# Side-chain swaps in a minibinder for a PFL domain-containing protein

Target, a PFL domain-containing protein or one domain of it: MIPDKLIDDLERIGVYVIDVFDDYVEVSAESNEHLEYYPPFQNDPYVSRELQDLMDDYDCYLEWYNAGIAHITLDY

Starting minibinder, 89 residues: GPYVSYQLTASPNGKLIVLSAAGVPRPDADPEEMPPEVPLHVIVRNDDGSVDREYPPIEVPITSPEEAREQVREVAREALRRVKAELRQ

The site centred on the target's strand from C60 to W64, flanked by a helix bearing R49, Q52 and D56 and by the acidic residues D44, D59 and D75. The binder's first strand paired with that strand through backbone hydrogen bonds, while its helix reached the target's Y61, E63, D59 and D75. All structures and binding outcomes here are in silico predictions, not measurements.

## Round 1: Y6L

Swapping Y6L in the binder's first strand left predicted binding about the same, and the starting design stayed. Tyrosine had packed against and hydrogen-bonded to the target's E63, which leucine only grazed. The binder's R73 and R77 also lost hydrogen bonds to the target's Y61, but R69 gained a salt bridge to E63, perhaps compensating.

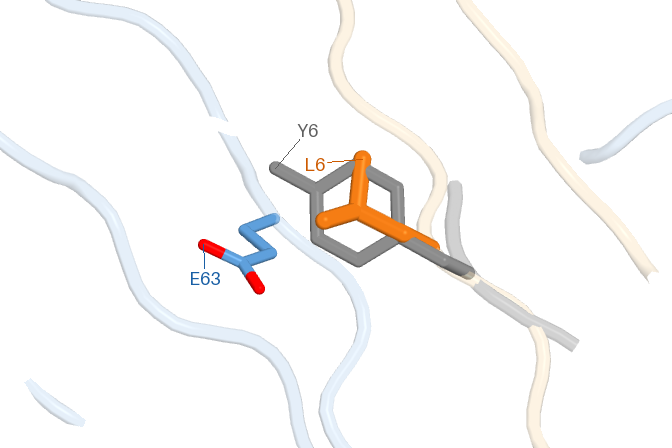
Y6L beside the target's E63, with the old side chain gray, the new one orange and target residues blue. Each close-up shows one of several predicted models, with close polar atoms joined by dashes; the text goes by what most predictions agree on, which may be fewer bonds.

## Round 2: P12L and N13G

Together, P12L and N13G made a better predicted binder, which became the best design so far. At the end of the first strand, leucine hardly reached the target's D56, just like proline. In the adjoining loop, glycine kept asparagine's backbone hydrogen bond to D56. The contacts did not explain the gain, and neither swap could be credited alone.

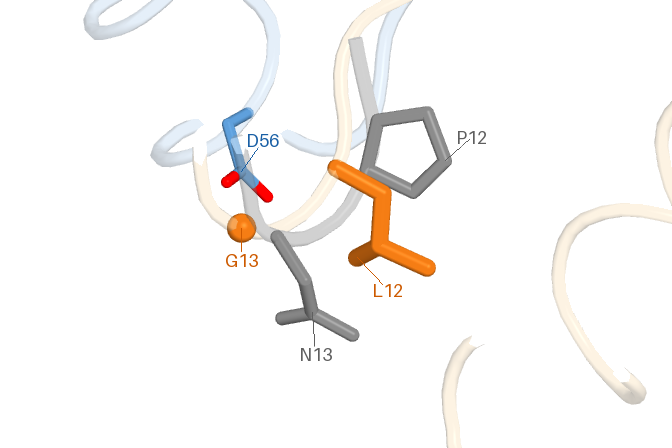
P12L and N13G near the target's D56.

## Round 3: S11N

S11N greatly underperformed the best design so far in silico and was dropped. Serine, in the first strand, had packed against the target's Q52 and hydrogen-bonded to its backbone. Asparagine also bonded to Q52 and reached D56, but the binder's A10 lost contact with the target's Y61. The larger side chain probably crowded the target's helix.

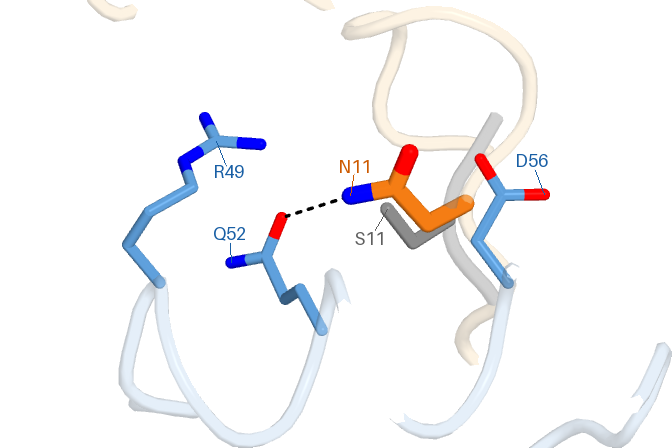
S11N with the target's R49, Q52 and D56.

## Round 4: L16H

With L16H, in the second strand, predicted binding was essentially unchanged, and leucine stayed. Histidine preserved the packing against the target's Q52 and added a hydrogen bond to it. A new hydrogen bond may merely replace one made with water, which could explain the lack of benefit.

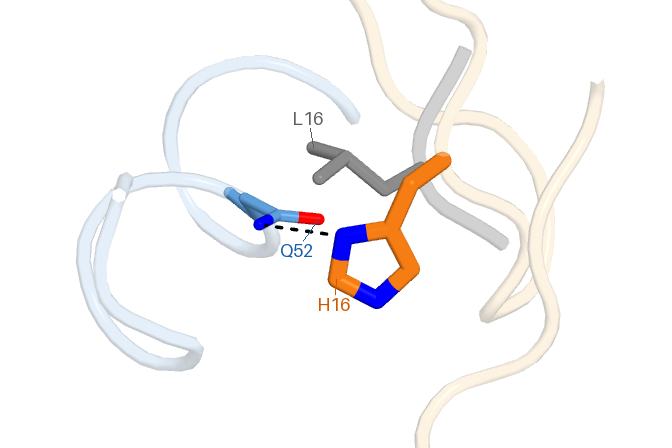
L16H beside the target's Q52.

## Round 5: L80Q

The helix swap L80Q gave a poorer predicted binder and was not kept. Leucine had rested on the target's Y61, whereas glutamine hydrogen-bonded to D75 instead. The binder's A10 also lost Y61. New contacts, including a salt bridge from the binder's R77 to D75, apparently could not replace nonpolar cover for the aromatic ring.

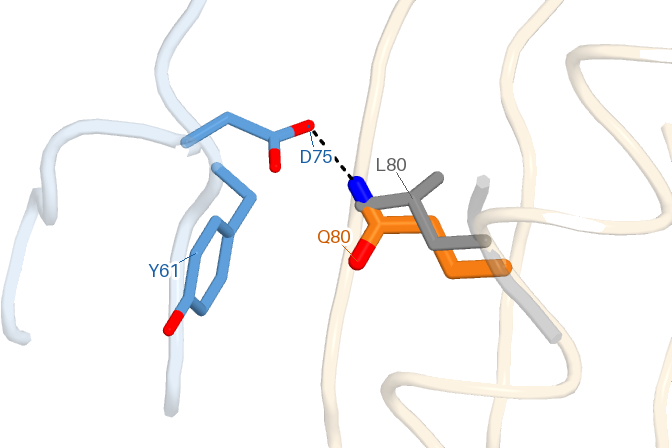
L80Q with the target's Y61 and D75.

## Round 6: S11A

S11A outperformed the best design so far in silico and took its place. Alanine gave up serine's hydrogen bond to the target's Q52 but still packed against that residue, and the binder's Q7 gained contact with the target's Y37. A methyl group seemed to suit this tight spot better than a hydroxyl-bearing side chain.

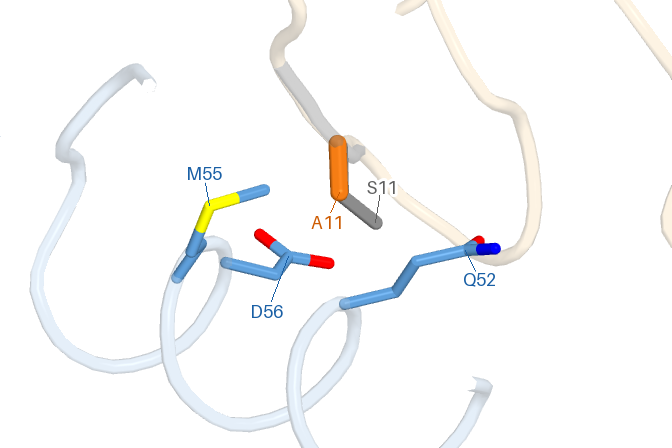
S11A with the target's Q52, M55 and D56.

## Round 7: A11I

A11I produced a far poorer predicted binder, so alanine remained. Isoleucine extended the packing from the target's Q52 to M55 and D56, but the binder's Q7 and T9 lost their contacts with the target's Y37 and V47. As with asparagine, extra bulk here probably displaced the rest of the strand.

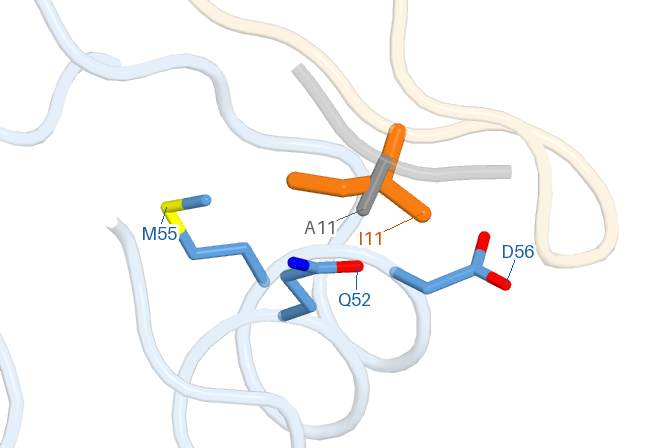
A11I with the target's Q52, M55 and D56.

## Round 8: K84Y

Placing K84Y in the helix made the design underperform by a wide margin in silico, and it was discarded. Lysine had formed salt bridges with the target's D59 and D75. Uncharged tyrosine only brushed D75, and the binder's A10 lost the target's Y61. This acidic patch appeared to need a positive partner.

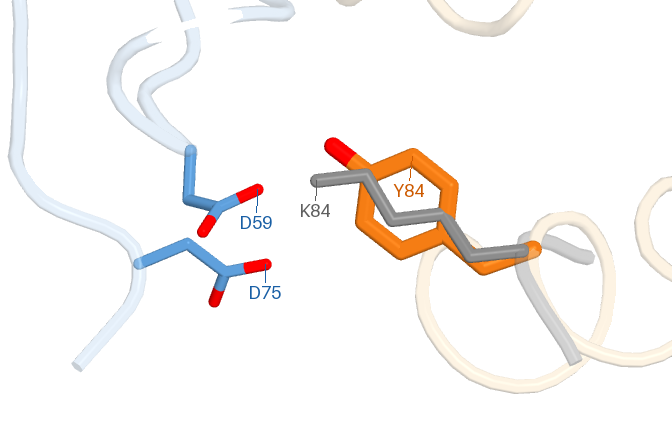
K84Y with the target's D59 and D75.

## Round 9: V18R

V18R, in the second strand, yielded a better predicted binder and was carried forward. Valine had simply packed against the target's D44. Arginine kept that packing and added a salt bridge, joining the binder's R45 at the same carboxylate. Charge complementarity was the likely source of the gain.

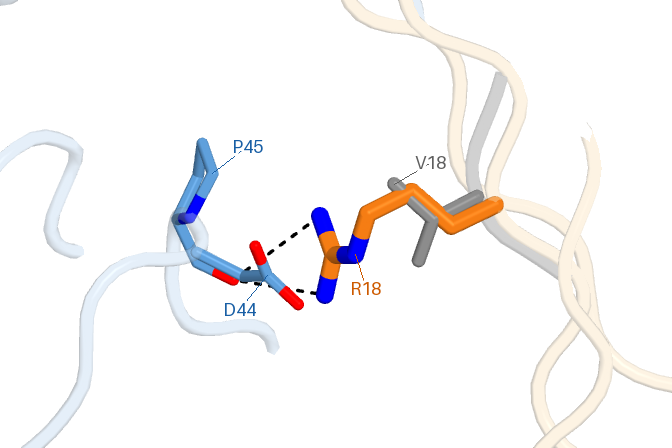
V18R with the target's D44 and P45.

## Round 10: Q7N and R18V

The pair Q7N and R18V underperformed in silico and was set aside. In the first strand, asparagine kept glutamine's contacts with the target's P45 and W64, but traded packing on Y37 for a hydrogen bond. Valine gave up the salt bridge to the target's D44. Undoing round 9 plausibly contributed, though the effect of Q7N remained unresolved.

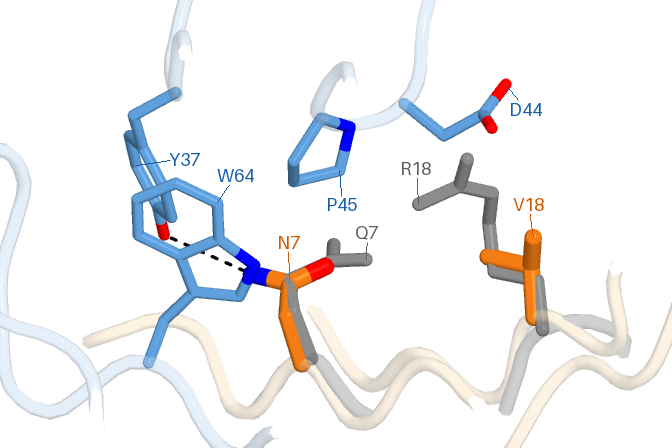
Q7N and R18V with the target's Y37, D44, P45 and W64.

## Round 11: L8W

A poorer predicted binder came from L8W, and the first strand kept its leucine. Tryptophan lay on the same target residues, Y61 and E63, but the binder's Y6 lost E63 and its R73 lost a hydrogen bond to Y61. Despite new polar contacts elsewhere, the large ring may have fitted badly among its neighbours.

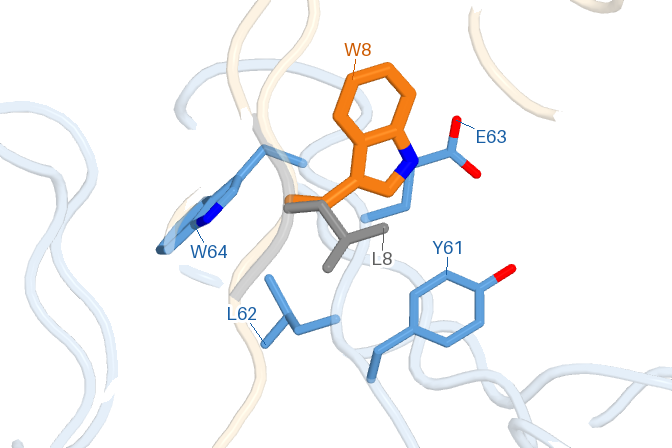
L8W with the target's Y61, L62, E63 and W64.

## Round 12: L80F

L80F underperformed the best design so far in silico and was left behind. Phenylalanine retained leucine's packing on the target's Y61 and also touched D75, which gained a salt bridge from the binder's R81. The contacts offered no clear cause, although leucine's shape may have fitted better than a rigid ring.

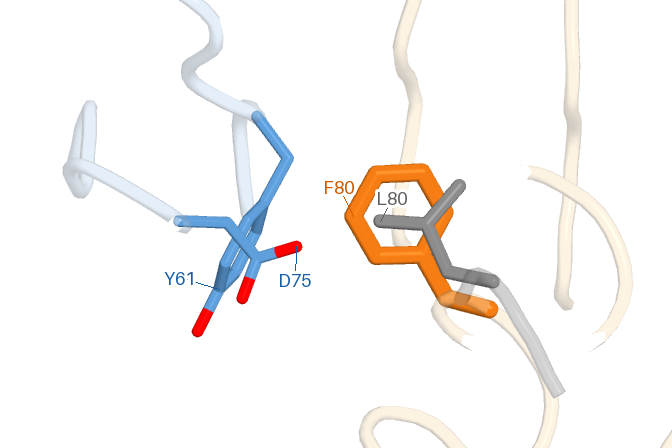
L80F with the target's Y61 and D75.

## Round 13: K84W

With K84W the design was a poorer predicted binder, and lysine stayed. Tryptophan packed on the target's D75 but could not reproduce the salt bridges to D59 and D75. The binder's R81 picked up D75, perhaps making this loss milder than with tyrosine.

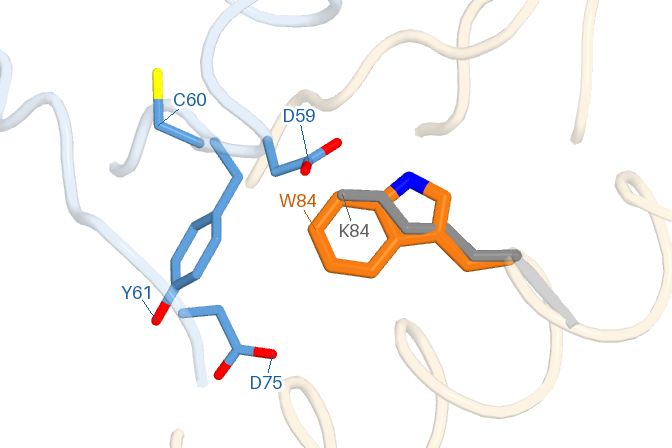
K84W with the target's D59, C60, Y61 and D75.

## Round 14: Q7H and A11Y

Combining Q7H with A11Y gave a much poorer predicted binder, and neither was kept. Histidine preserved glutamine's contacts with the target's Y37, P45 and W64. Tyrosine spread beyond the target's Q52 to R49, D53 and D56, while the binder's L16 lost Q52 and its R45 lost D44. Earlier rounds made crowding at position 11 the likelier cause, though the swaps were not separated.

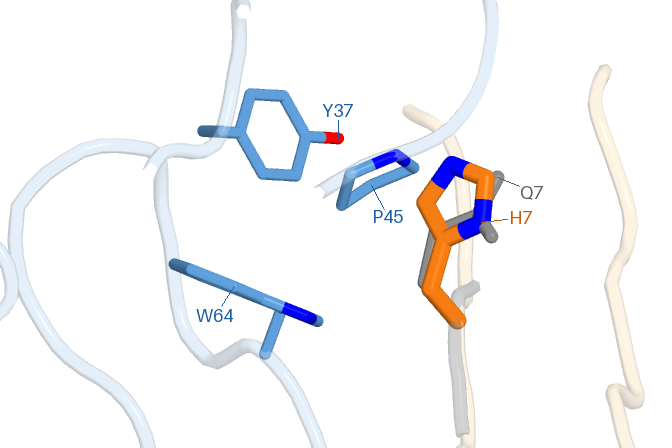
Q7H with the target's Y37, P45 and W64.

## Round 15: R18I

R18I underperformed in silico, so arginine was retained. Like valine, isoleucine packed against the target's D44 without a salt bridge. The binder's Q7 and T9 also lost the target's Y37 and V47. This single swap supported the inference that charge mattered at position 18.

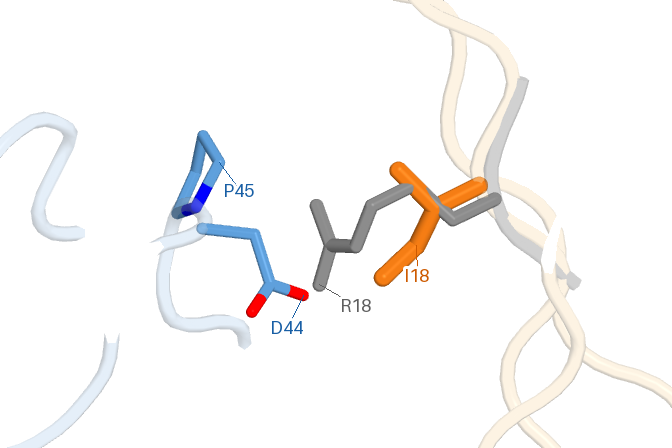
R18I with the target's D44 and P45.

## Round 16: L12M and D47E

L12M and D47E together performed about as well in silico as the best design so far, which stayed in place. Methionine, like leucine, scarcely met the target's D56. In a binder loop, glutamate packed on the target's R49 where aspartate had formed a salt bridge, and the binder's R88 lost its bridge to the target's D59. Those bridges may have mattered little, unless the swaps offset each other.

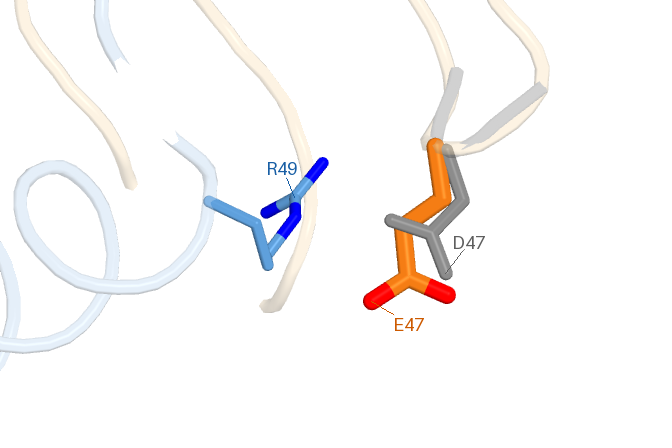
D47E beside the target's R49.

## Round 17: L16F

The L16F variant was a poorer predicted binder and was dropped. Phenylalanine packed on the target's Q52 as leucine had, so the contacts left the decline unexplained. Since histidine was tolerated, the larger, wholly nonpolar ring may have been the difficulty.

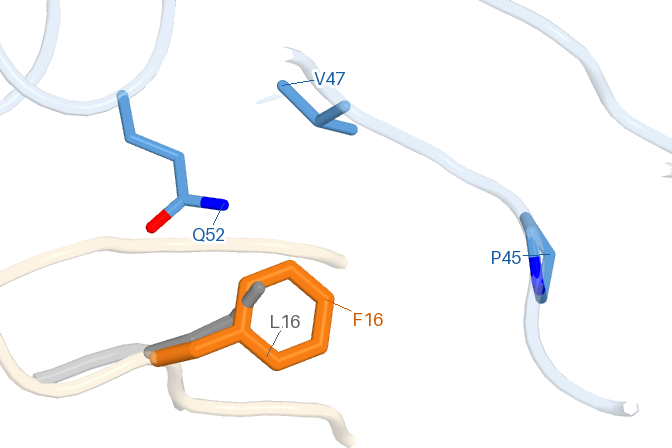
L16F with the target's P45, V47 and Q52.

## Round 18: L8Y and R45K

L8Y with R45K underperformed severely in silico and was not adopted. Tyrosine still packed on the target's Y61 and E63, and lysine, in the third strand, kept the salt bridge to D44. The binder's Y6 lost E63, however, and R73 stopped packing on it. The resemblance to L8W suggested crowding at position 8, but R45K could have contributed.

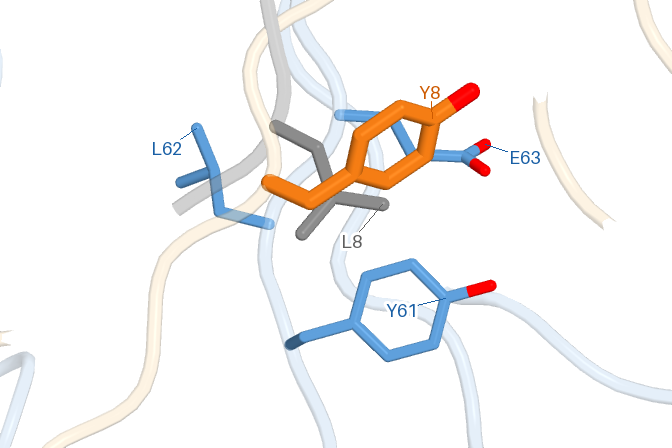
L8Y with the target's Y61, L62 and E63.

## Round 19: Y6N and K84N

Y6N and K84N made a far poorer predicted binder and were discarded. Tyrosine had engaged the target's E63, and lysine its D59 and D75. The variant could not be placed reliably on the target, so its contacts were unknown. Losing the charge at position 84 fitted earlier declines, but Y6N was never tested alone.

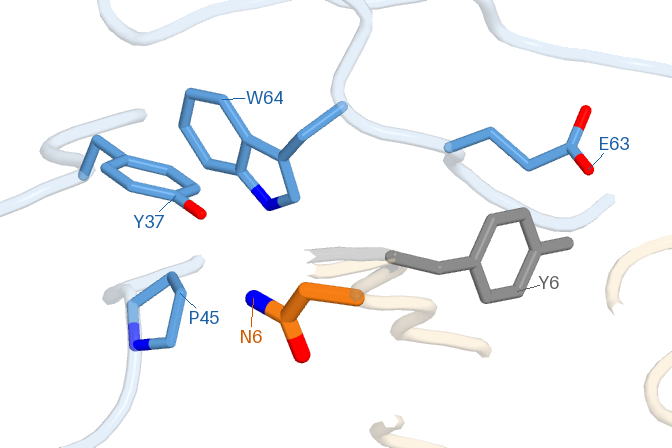
Y6N, with the variant laid onto the earlier design's pose, near the target's Y37, P45, E63 and W64.

## The final design and what the target wants

The overall best came from round 9 and carried S11A, P12L, N13G and V18R. It was a far better predicted binder than the start, with a confidently modelled interface.

Final sequence: GPYVSYQLTAALGGKLIRLSAAGVPRPDADPEEMPPEVPLHVIVRNDDGSVDREYPPIEVPITSPEEAREQVREVAREALRRVKAELRQ

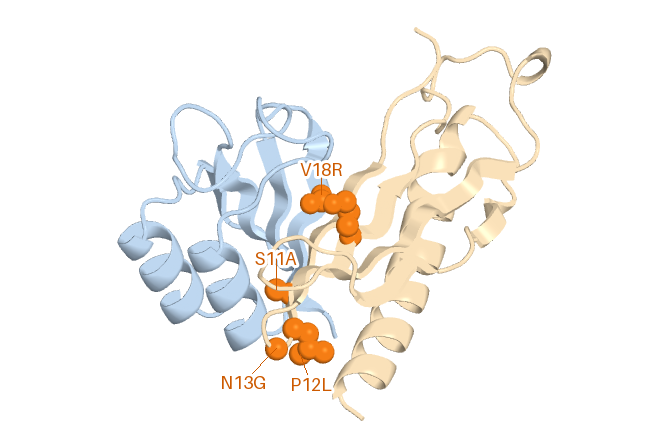
The final complex, with the target pale blue, the binder pale orange and side chains that differ from the start as orange spheres.

The predictions favor a binder whose first strand pairs with the target's L62 and W64 through the backbones of T9 and Q7. Around that pairing they favor close fit: alanine at binder position 11 against the target's Q52, and leucine at 8 and 80 over the target's Y61. Position 16 accepted leucine or histidine. The binder's L12 and G13 helped as a pair.

They also favor positive side chains facing the target's acids, especially arginine at 18 for D44 and lysine at 84 for D59 and D75. The binder's R45, R73 and R77 added contacts with the target's D44, E63 and Y61, though their individual worth was not isolated.

The changes to avoid, on these predictions, are large side chains at 11, aromatic rings at 8 or 80, phenylalanine at 16, glutamine at 80, and loss of charge at 18 or 84. Touching more of the target did not by itself improve predicted binding.